The starting design was a nanobody, a single antibody domain, that lay with all three of its binding loops against a GCN5 family acetyltransferase from the Burkholderia cepacia complex. Every structure and outcome described here was computed, and nothing was measured.

Target sequence: MHFRSAVVSDLASIEELLRINGLPTEGVAEHMTNFVVAEELSAVVGCGGIEYYDNFALIRSVAVAEHARGSGLGKSIVSHLLTACRAHAVQSVCLLTTTAEEYFAGLGFVRVARHEVPPSLLASSQFQGVCPGSATAMLMAL

Starting nanobody sequence: DVQLQESGGGLVQAGGSLRLSCAASGSLSSNAMMGWWRQAPGKEREFVARILGGRFIDLADSVKGRFTISIDSAENTLALQMNRLKPEDTAVYYCFARQRDDYWGQGTQVTVSS

In silico complex, binder last:
């Protein structure tokens, strides 16, 4: 398993992985330089991305191919994304999740209401209807 | 389990100051959100101030410039310094913490006389 920054030629693979996982693809191309990919035998089997707004970051589009699911890959992707956020010196990191609230709580994220999200993050399409309204917003100070 | 105990409420003249304290007992994460909410008679509980992870502070517009929130990690104590108090600040003030679950204190009464 090899983790690397995404390059432009990864866009189609990332978007396909997201579609198969029922996740939105809007905004991926715009934020492509802030995506990471996980490779297995030269195939993209996982991805995740970051959108930066002022002193805040939004983690998005964390997906793992079904055959590569098991303990650890999704967590490894999130770990790489958090390392990048810390290197970017943001004040806090936000995400939206429908299925992993307990996992992110264990990392130190705290559940917040949508109106408690830092306002600059509301520019992301993820908050403008792309993510379902049932997704939980979570926030962690860095 | 976490328990929160408020102190420092009371009666004060308009323009005066009060300092509220909240002692937390039990296991509270260093990443937790802590803060203050208040409820005036006949009104919904409303946000006053919060601090996330001991450092990211947010205040309600109605109290900006007058209230300061801080945490003493050595004492495991949250504080709310309230200056230039107005009769509109009269309420029961609740200490609040959030991590996996939400925790509330019993509340302390603040009364600001005109």

Residues are numbered sequentially along each chain, with no antibody numbering scheme. In the binder's CDR1, Asn31 rested on the target's Gly108 and Met33 on Val110. In CDR2, Leu52 lay against the target's Val110 and a strand comprising Leu139, Met140 and Ala141. Arg55 hydrogen-bonded to the backbone of target Leu142, the binder's Phe56 met the target's own Phe56 and Pro118, and Arg50 engaged target Glu116 through a salt bridge and a backbone hydrogen bond. In CDR3, Arg98, Arg100 and Asp102 formed salt bridges with the target's Glu116, Glu102 and Arg111, respectively. Each variant was built on the best design so far, the incumbent, and compared with it.

With arginine in place of Met34, in CDR1, the binder's predicted hold on the target tightened. Neither side chain made lasting contact with the target. Nearby, Met33 eased away from target Val110, and Arg50 lost its salt bridge and side-chain packing with target Glu116. These losses did not explain the gain, which may have been indirect. The variant became the incumbent.

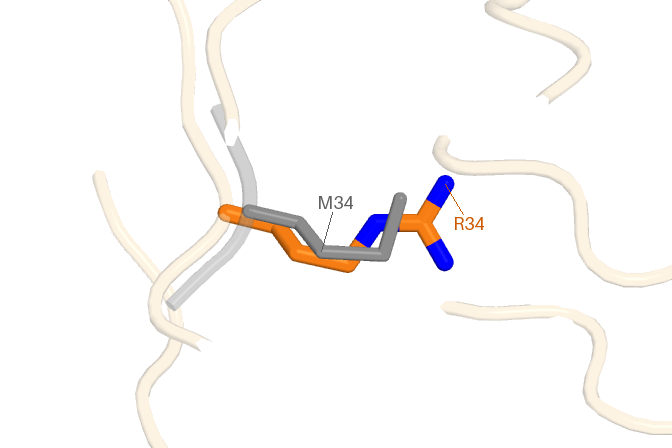
Arginine in place of Met34, with the old side chain gray and the new one orange; target residues, blue in these close-ups, are too distant to appear here. Here and below, any dashes link polar atoms that lie close in one sampled model; only those that persist from model to model count as bonds in the text.

Leucine in place of Arg55, together with asparagine in place of Phe56, was predicted to make the nanobody bind far worse. In the incumbent, Arg55 hydrogen-bonded to the backbone of target Ala141 and Leu142, while the binder's ring lay against target Phe56 and Gln91. The variant could not be placed reliably on the target. It had given up both a polar side chain and an aromatic surface in CDR2, and either loss could have been responsible.

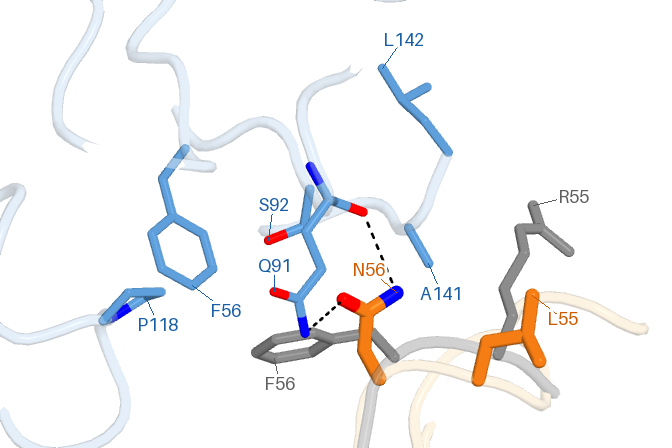
Leucine in place of Arg55 and asparagine in place of Phe56, with target Phe56, Gln91, Pro118, Ala141 and Leu142.

When isoleucine stood in place of Met33, binding was expected to be far poorer. Methionine had only grazed target Val110, Val112 and Glu116, whereas isoleucine settled against Val110. Although Arg50 and the binder's Phe56 gained some packing, Leu52 lost Val110 and Arg55 lost Ala141. The rigid, branched side chain may have made its contact at the expense of CDR2.

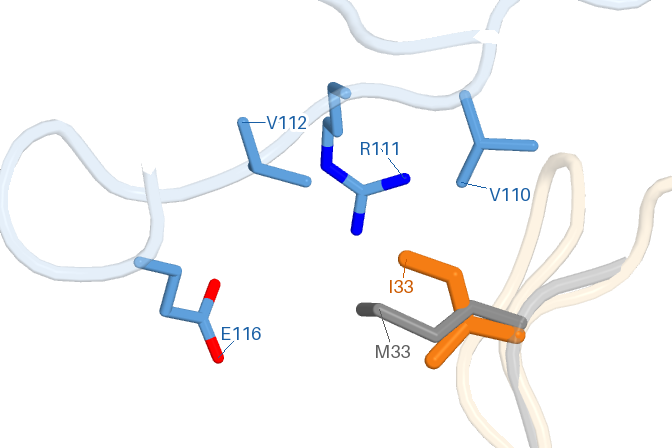
Isoleucine in place of Met33, with target Val110, Arg111, Val112 and Glu116.

Glutamate in place of Asp102, in CDR3, left predicted affinity about the same. The aspartate had formed a salt bridge with target Arg111, while the longer glutamate found no regular partner. That bridge apparently contributed little, as is common for ion pairs exposed to water. The incumbent kept its aspartate.

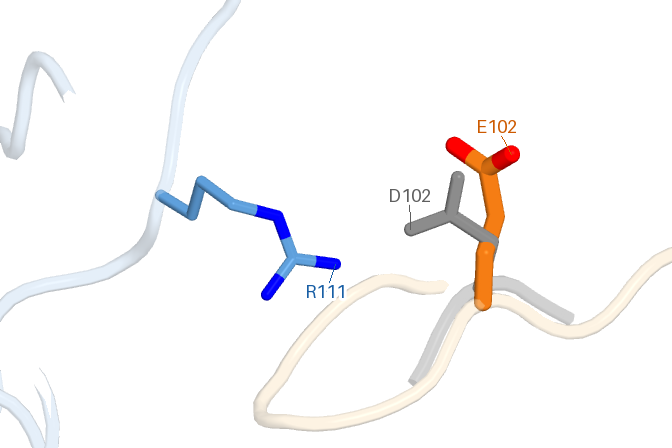
Glutamate in place of Asp102, with target Arg111.

The variant with tyrosine in place of Phe56 and threonine in place of Asp58, both in CDR2, was predicted to bind better and became the incumbent. Tyrosine kept the contact with target Phe56 and exchanged Gln91 for Pro118 and Leu139, a more hydrophobic setting well suited to a ring. Arg50 also regained its packing against target Glu116. Position 58 stayed clear of the target with either residue. The tyrosine offered the more visible explanation, but the two changes were never separated.

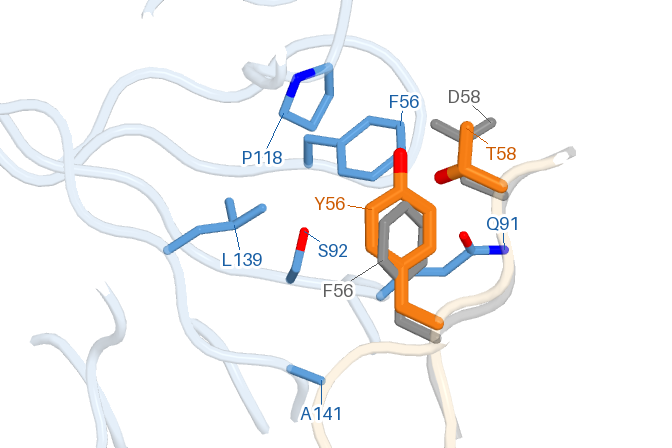
Tyrosine in place of Phe56 and threonine in place of Asp58, with target Phe56, Gln91, Pro118 and Leu139.

For the binder carrying isoleucine in place of Leu28, modelled association was on par with the incumbent's. Neither residue at this CDR1 position engaged the target consistently, so exchanging one hydrophobic isomer for another probably had little to disturb. Leucine stayed.

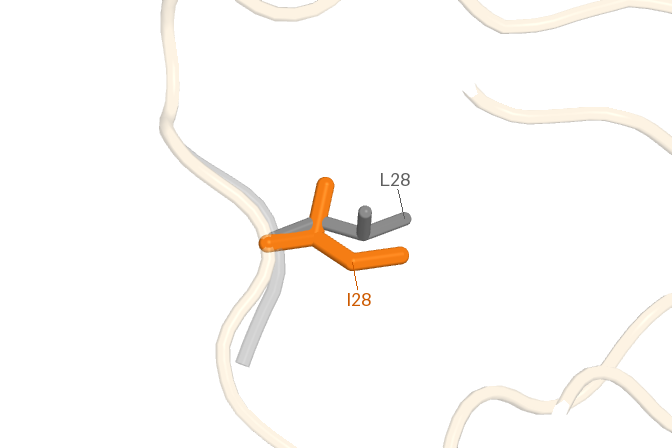
Isoleucine in place of Leu28, with no target residue near enough to be drawn.

With lysine in place of Arg50, the predicted hold loosened greatly. Arginine had lain against target Glu116 and hydrogen-bonded to its backbone, whereas lysine offered a salt bridge instead. Met33 regained target Val110, but Leu52 lost Val110 and Met140, and Tyr56 lost Pro118. Positive charge alone was evidently insufficient. Arginine's longer reach and flat guanidinium group may have helped to seat the rest of CDR2.

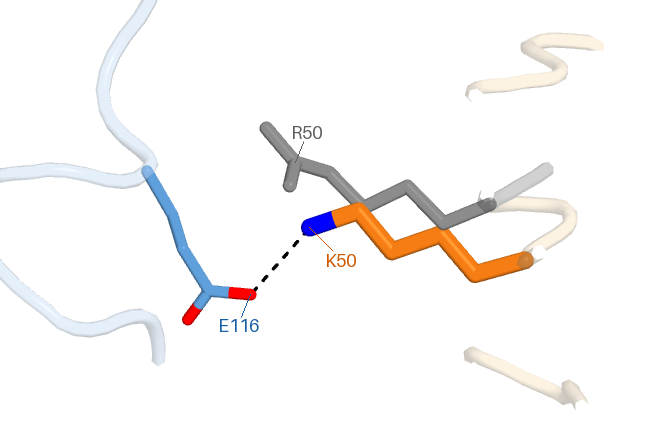
Lysine in place of Arg50, with target Glu116.

Phenylalanine in place of Arg55 was computed to make the nanobody bind far worse. Arginine had rested along target Ala141 and Leu142 and hydrogen-bonded to the backbone of Ala141. With the ring there, no dependable binding arrangement emerged. This single change suggested that the end of the target's strand called for a flexible hydrogen-bond donor, which hydrophobic bulk could not replace.

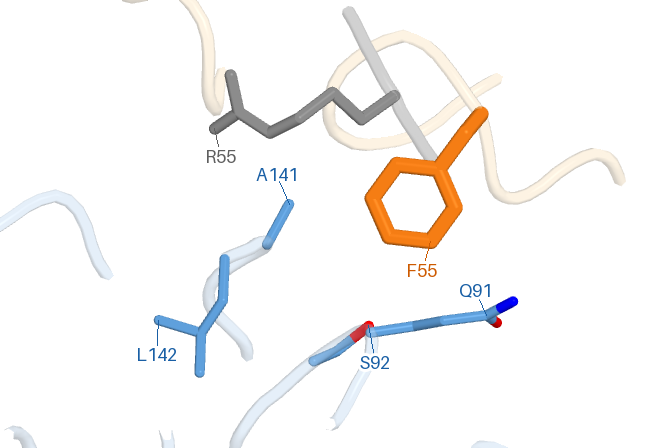
Phenylalanine in place of Arg55, with target Gln91, Ser92, Ala141 and Leu142.

With asparagine in place of Gly53 and glycine in place of Arg100, binding was likely to be far poorer. Gly53, in CDR2, had just brushed target Ala141, and Arg100, in CDR3, had formed a salt bridge with the target's Glu102. The variant's position on the target was uncertain. Crowding near the strand and loss of the ion pair were both plausible causes.

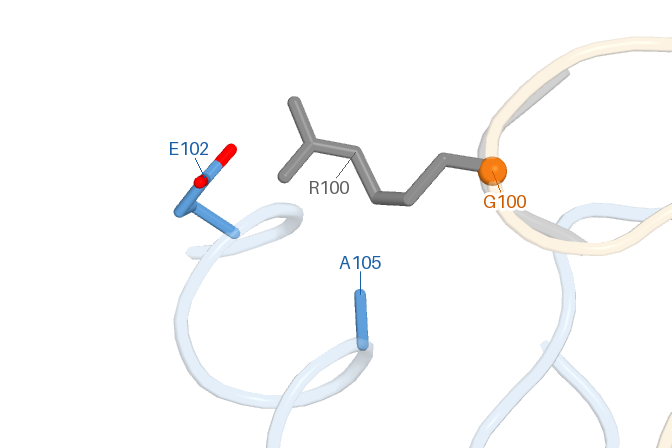
Glycine in place of Arg100, with the variant laid onto the earlier design's pose beside target Glu102 and Ala105.

Phenylalanine in place of Arg100, as the only change, severely compromised predicted affinity. The ring lay against Glu102 and Ala105 on a target helix, and Met33 regained target Val110, but the salt bridge was gone. Covering a carboxylate with a nonpolar group leaves its charge without a partner, which probably cost more than the new packing returned.

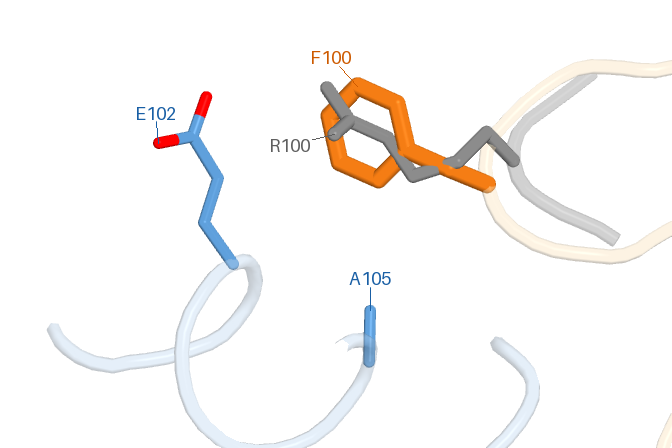
Phenylalanine in place of Arg100, with target Glu102 and Ala105.

The variant with tryptophan in place of Leu52 was predicted to bind far worse and was dropped. Leucine had fitted among target Val110, Leu139, Met140 and Ala141, but the variant found no convincing fit. The indole ring was presumably too large for this hydrophobic patch.

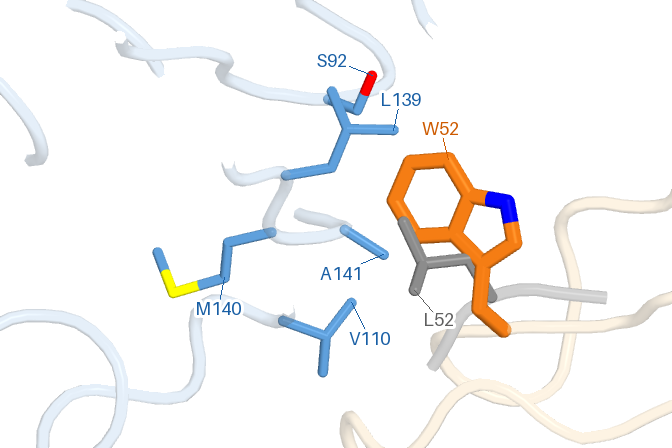
Tryptophan in place of Leu52, with target Val110, Leu139, Met140 and Ala141.

For the binder carrying leucine in place of Arg55 and phenylalanine in place of Arg98, modelled association was strongly disfavored. Arg98, in CDR3, had lain along target Val110 and Arg111, hydrogen-bonded to the Arg111 backbone despite the like charge nearby, and formed a salt bridge with Glu116. Neither new side chain could supply such polar bonds, or the one from Arg55 to target Ala141, and the complex was poorly defined. Since changing position 55 alone had already been damaging, the share due to Arg98 remained unknown.

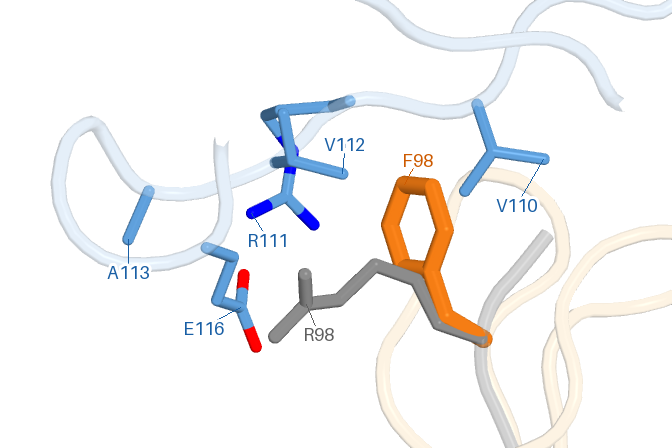
Phenylalanine in place of Arg98, with the variant laid onto the earlier design's pose beside target Val110, Arg111 and Glu116.

With isoleucine in place of Leu52, the predicted hold loosened. Of leucine's partners on the target, only Leu139 remained, and Arg50 lost its hydrogen bond to the backbone of target Glu116. The two side chains have the same size, so branching closer to the backbone probably accounted for the poorer fit.

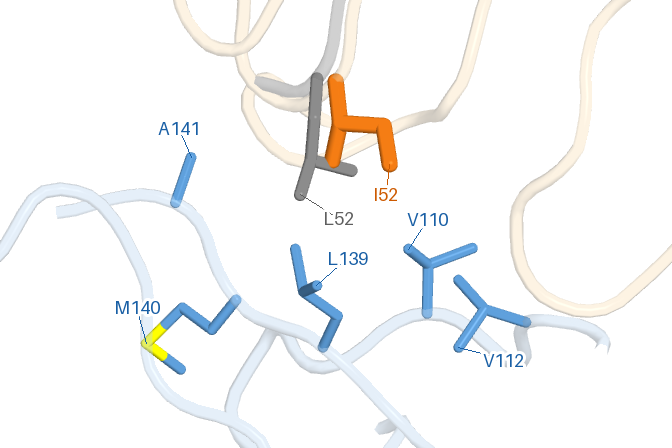
Isoleucine in place of Leu52, with target Val110, Leu139, Met140 and Ala141.

Methionine in place of Asn31, combined with asparagine in place of Asp102, was expected to make the nanobody bind worse. Methionine kept the CDR1 contact with target Gly108 and reached Met140 as well. The neutral asparagine in CDR3 only skimmed target Arg111, with no salt bridge, and Arg98 drew away from that residue's side chain. The added hydrophobic contact brought no net benefit, though the decline could not be assigned to either change.

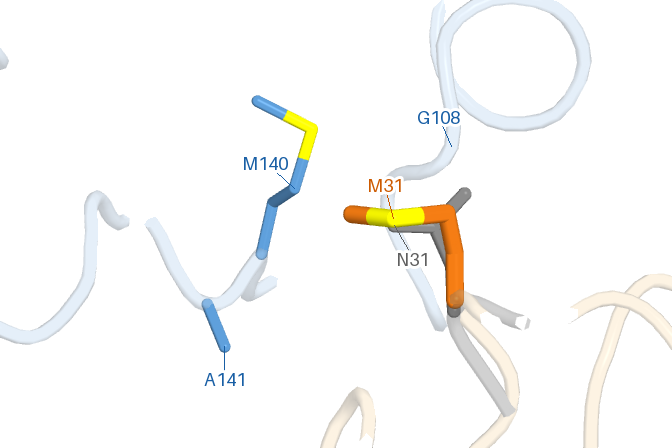
Methionine in place of Asn31, with target Gly108, Met140 and Ala141.

When methionine stood in place of Leu52, binding was likely to be poorer. It retained target Val110 and Leu139 but missed Met140 and Ala141. Taken with tryptophan and isoleucine, this suggested that the patch selected for leucine's forked shape as well as for hydrophobicity.

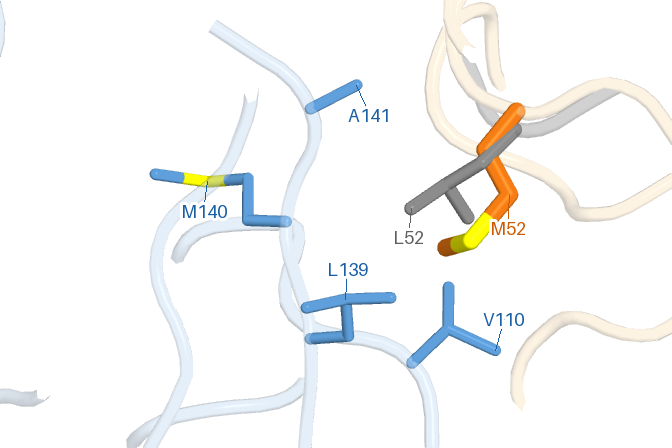
Methionine in place of Leu52, with target Val110, Leu139, Met140 and Ala141.

Tyrosine in place of Arg98 with histidine in place of Arg100 sharply reduced predicted affinity. The arginines had paired with the target's Glu116 and Glu102, and without them the binder had no well-defined placement. Both rings can form hydrogen bonds, but tyrosine is uncharged and histidine mostly so at neutral pH. The outcome was consistent with a need for positive charge in this part of CDR3.

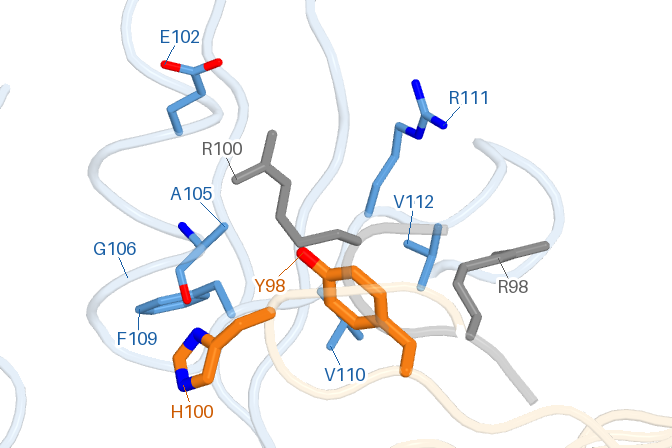
Tyrosine in place of Arg98 and histidine in place of Arg100, with target Glu102, Ala105, Val110 and Arg111.

The variant with glutamate in place of Asp102, now built on the design containing Tyr56 and Thr58, was predicted to bind better and became the incumbent. As before, the salt bridge to target Arg111 disappeared and glutamate made no persistent contact. Arg98 also moved away from the Arg111 side chain, perhaps easing repulsion between like charges. However, the same withdrawal had occurred in the poorer variant containing Asn102, so the contacts did not fully explain the gain. A change that had been neutral earlier had proved useful in a different background.

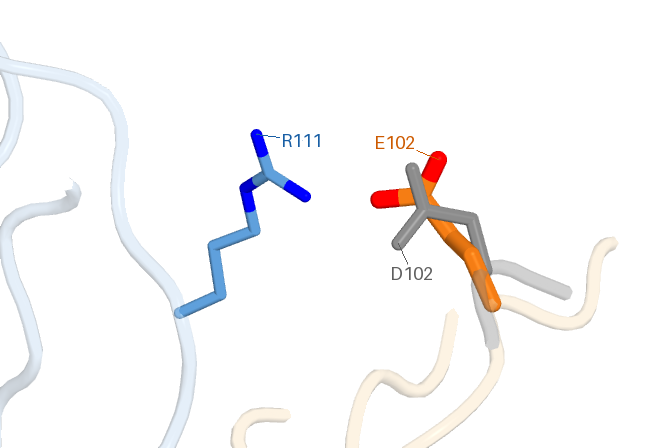
Glutamate in place of Asp102, with target Arg111.

For the binder carrying lysine in place of Arg34, modelled association was on par with the incumbent's. Neither side chain stayed in touch with the target, which may be why this exchange was tolerated here but not at position 50. Arginine was retained.

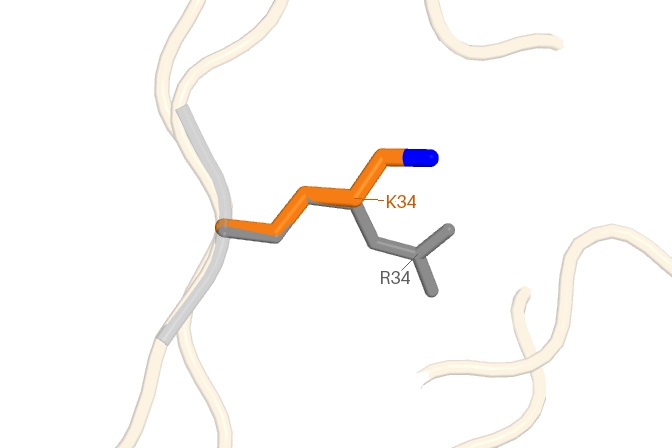
Lysine in place of Arg34, with no target residue near enough to be drawn.

The best design overall thus carried Arg34, Tyr56, Thr58 and Glu102. It was predicted to bind far better than the starting nanobody, with a confidently modelled interface, although Tyr56 was the only new residue in steady contact with the target.

Final nanobody sequence: DVQLQESGGGLVQAGGSLRLSCAASGSLSSNAMRGWWRQAPGKEREFVARILGGRYITLADSVKGRFTISIDSAENTLALQMNRLKPEDTAVYYCFARQRDEYWGQGTQVTVSS

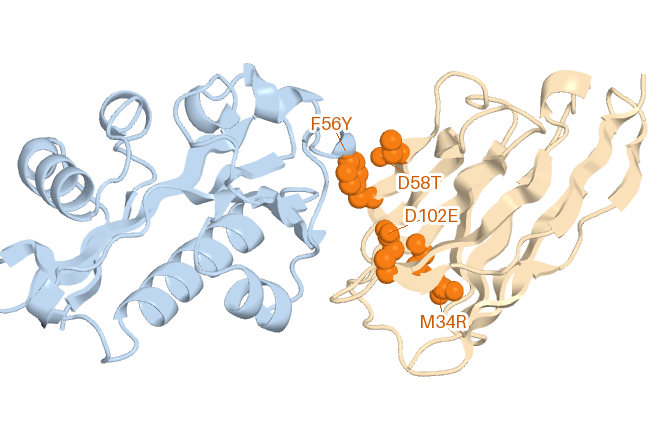
The final complex, with the target pale blue, the binder pale orange and the side chains that differ from the start as orange spheres.

For this target, the predictions favored a closely fitted hydrophobic center surrounded by arginines. At the center, they favored leucine at binder position 52, against target Val110 and the strand from Leu139 to Ala141, with an aromatic ring at 56, tyrosine in the best design, against target Phe56, Pro118 and Leu139. Around it, they favored Arg50 for the backbone of target Glu116, Arg55 for the backbone near Ala141 and Leu142, and Arg100 for the target's Glu102. Arg98, linking the target's Arg111 backbone and Glu116, also appeared worth keeping, though it was never changed alone. Asn31 rested on target Gly108, and binder position 102 needed no salt bridge to Arg111. The predictions disfavored rings or hydrophobic side chains in place of the interface arginines, lysine at 50, isoleucine at 33, and larger or differently shaped residues at 52. A new contact was of little predicted value when it came at the cost of these established ones.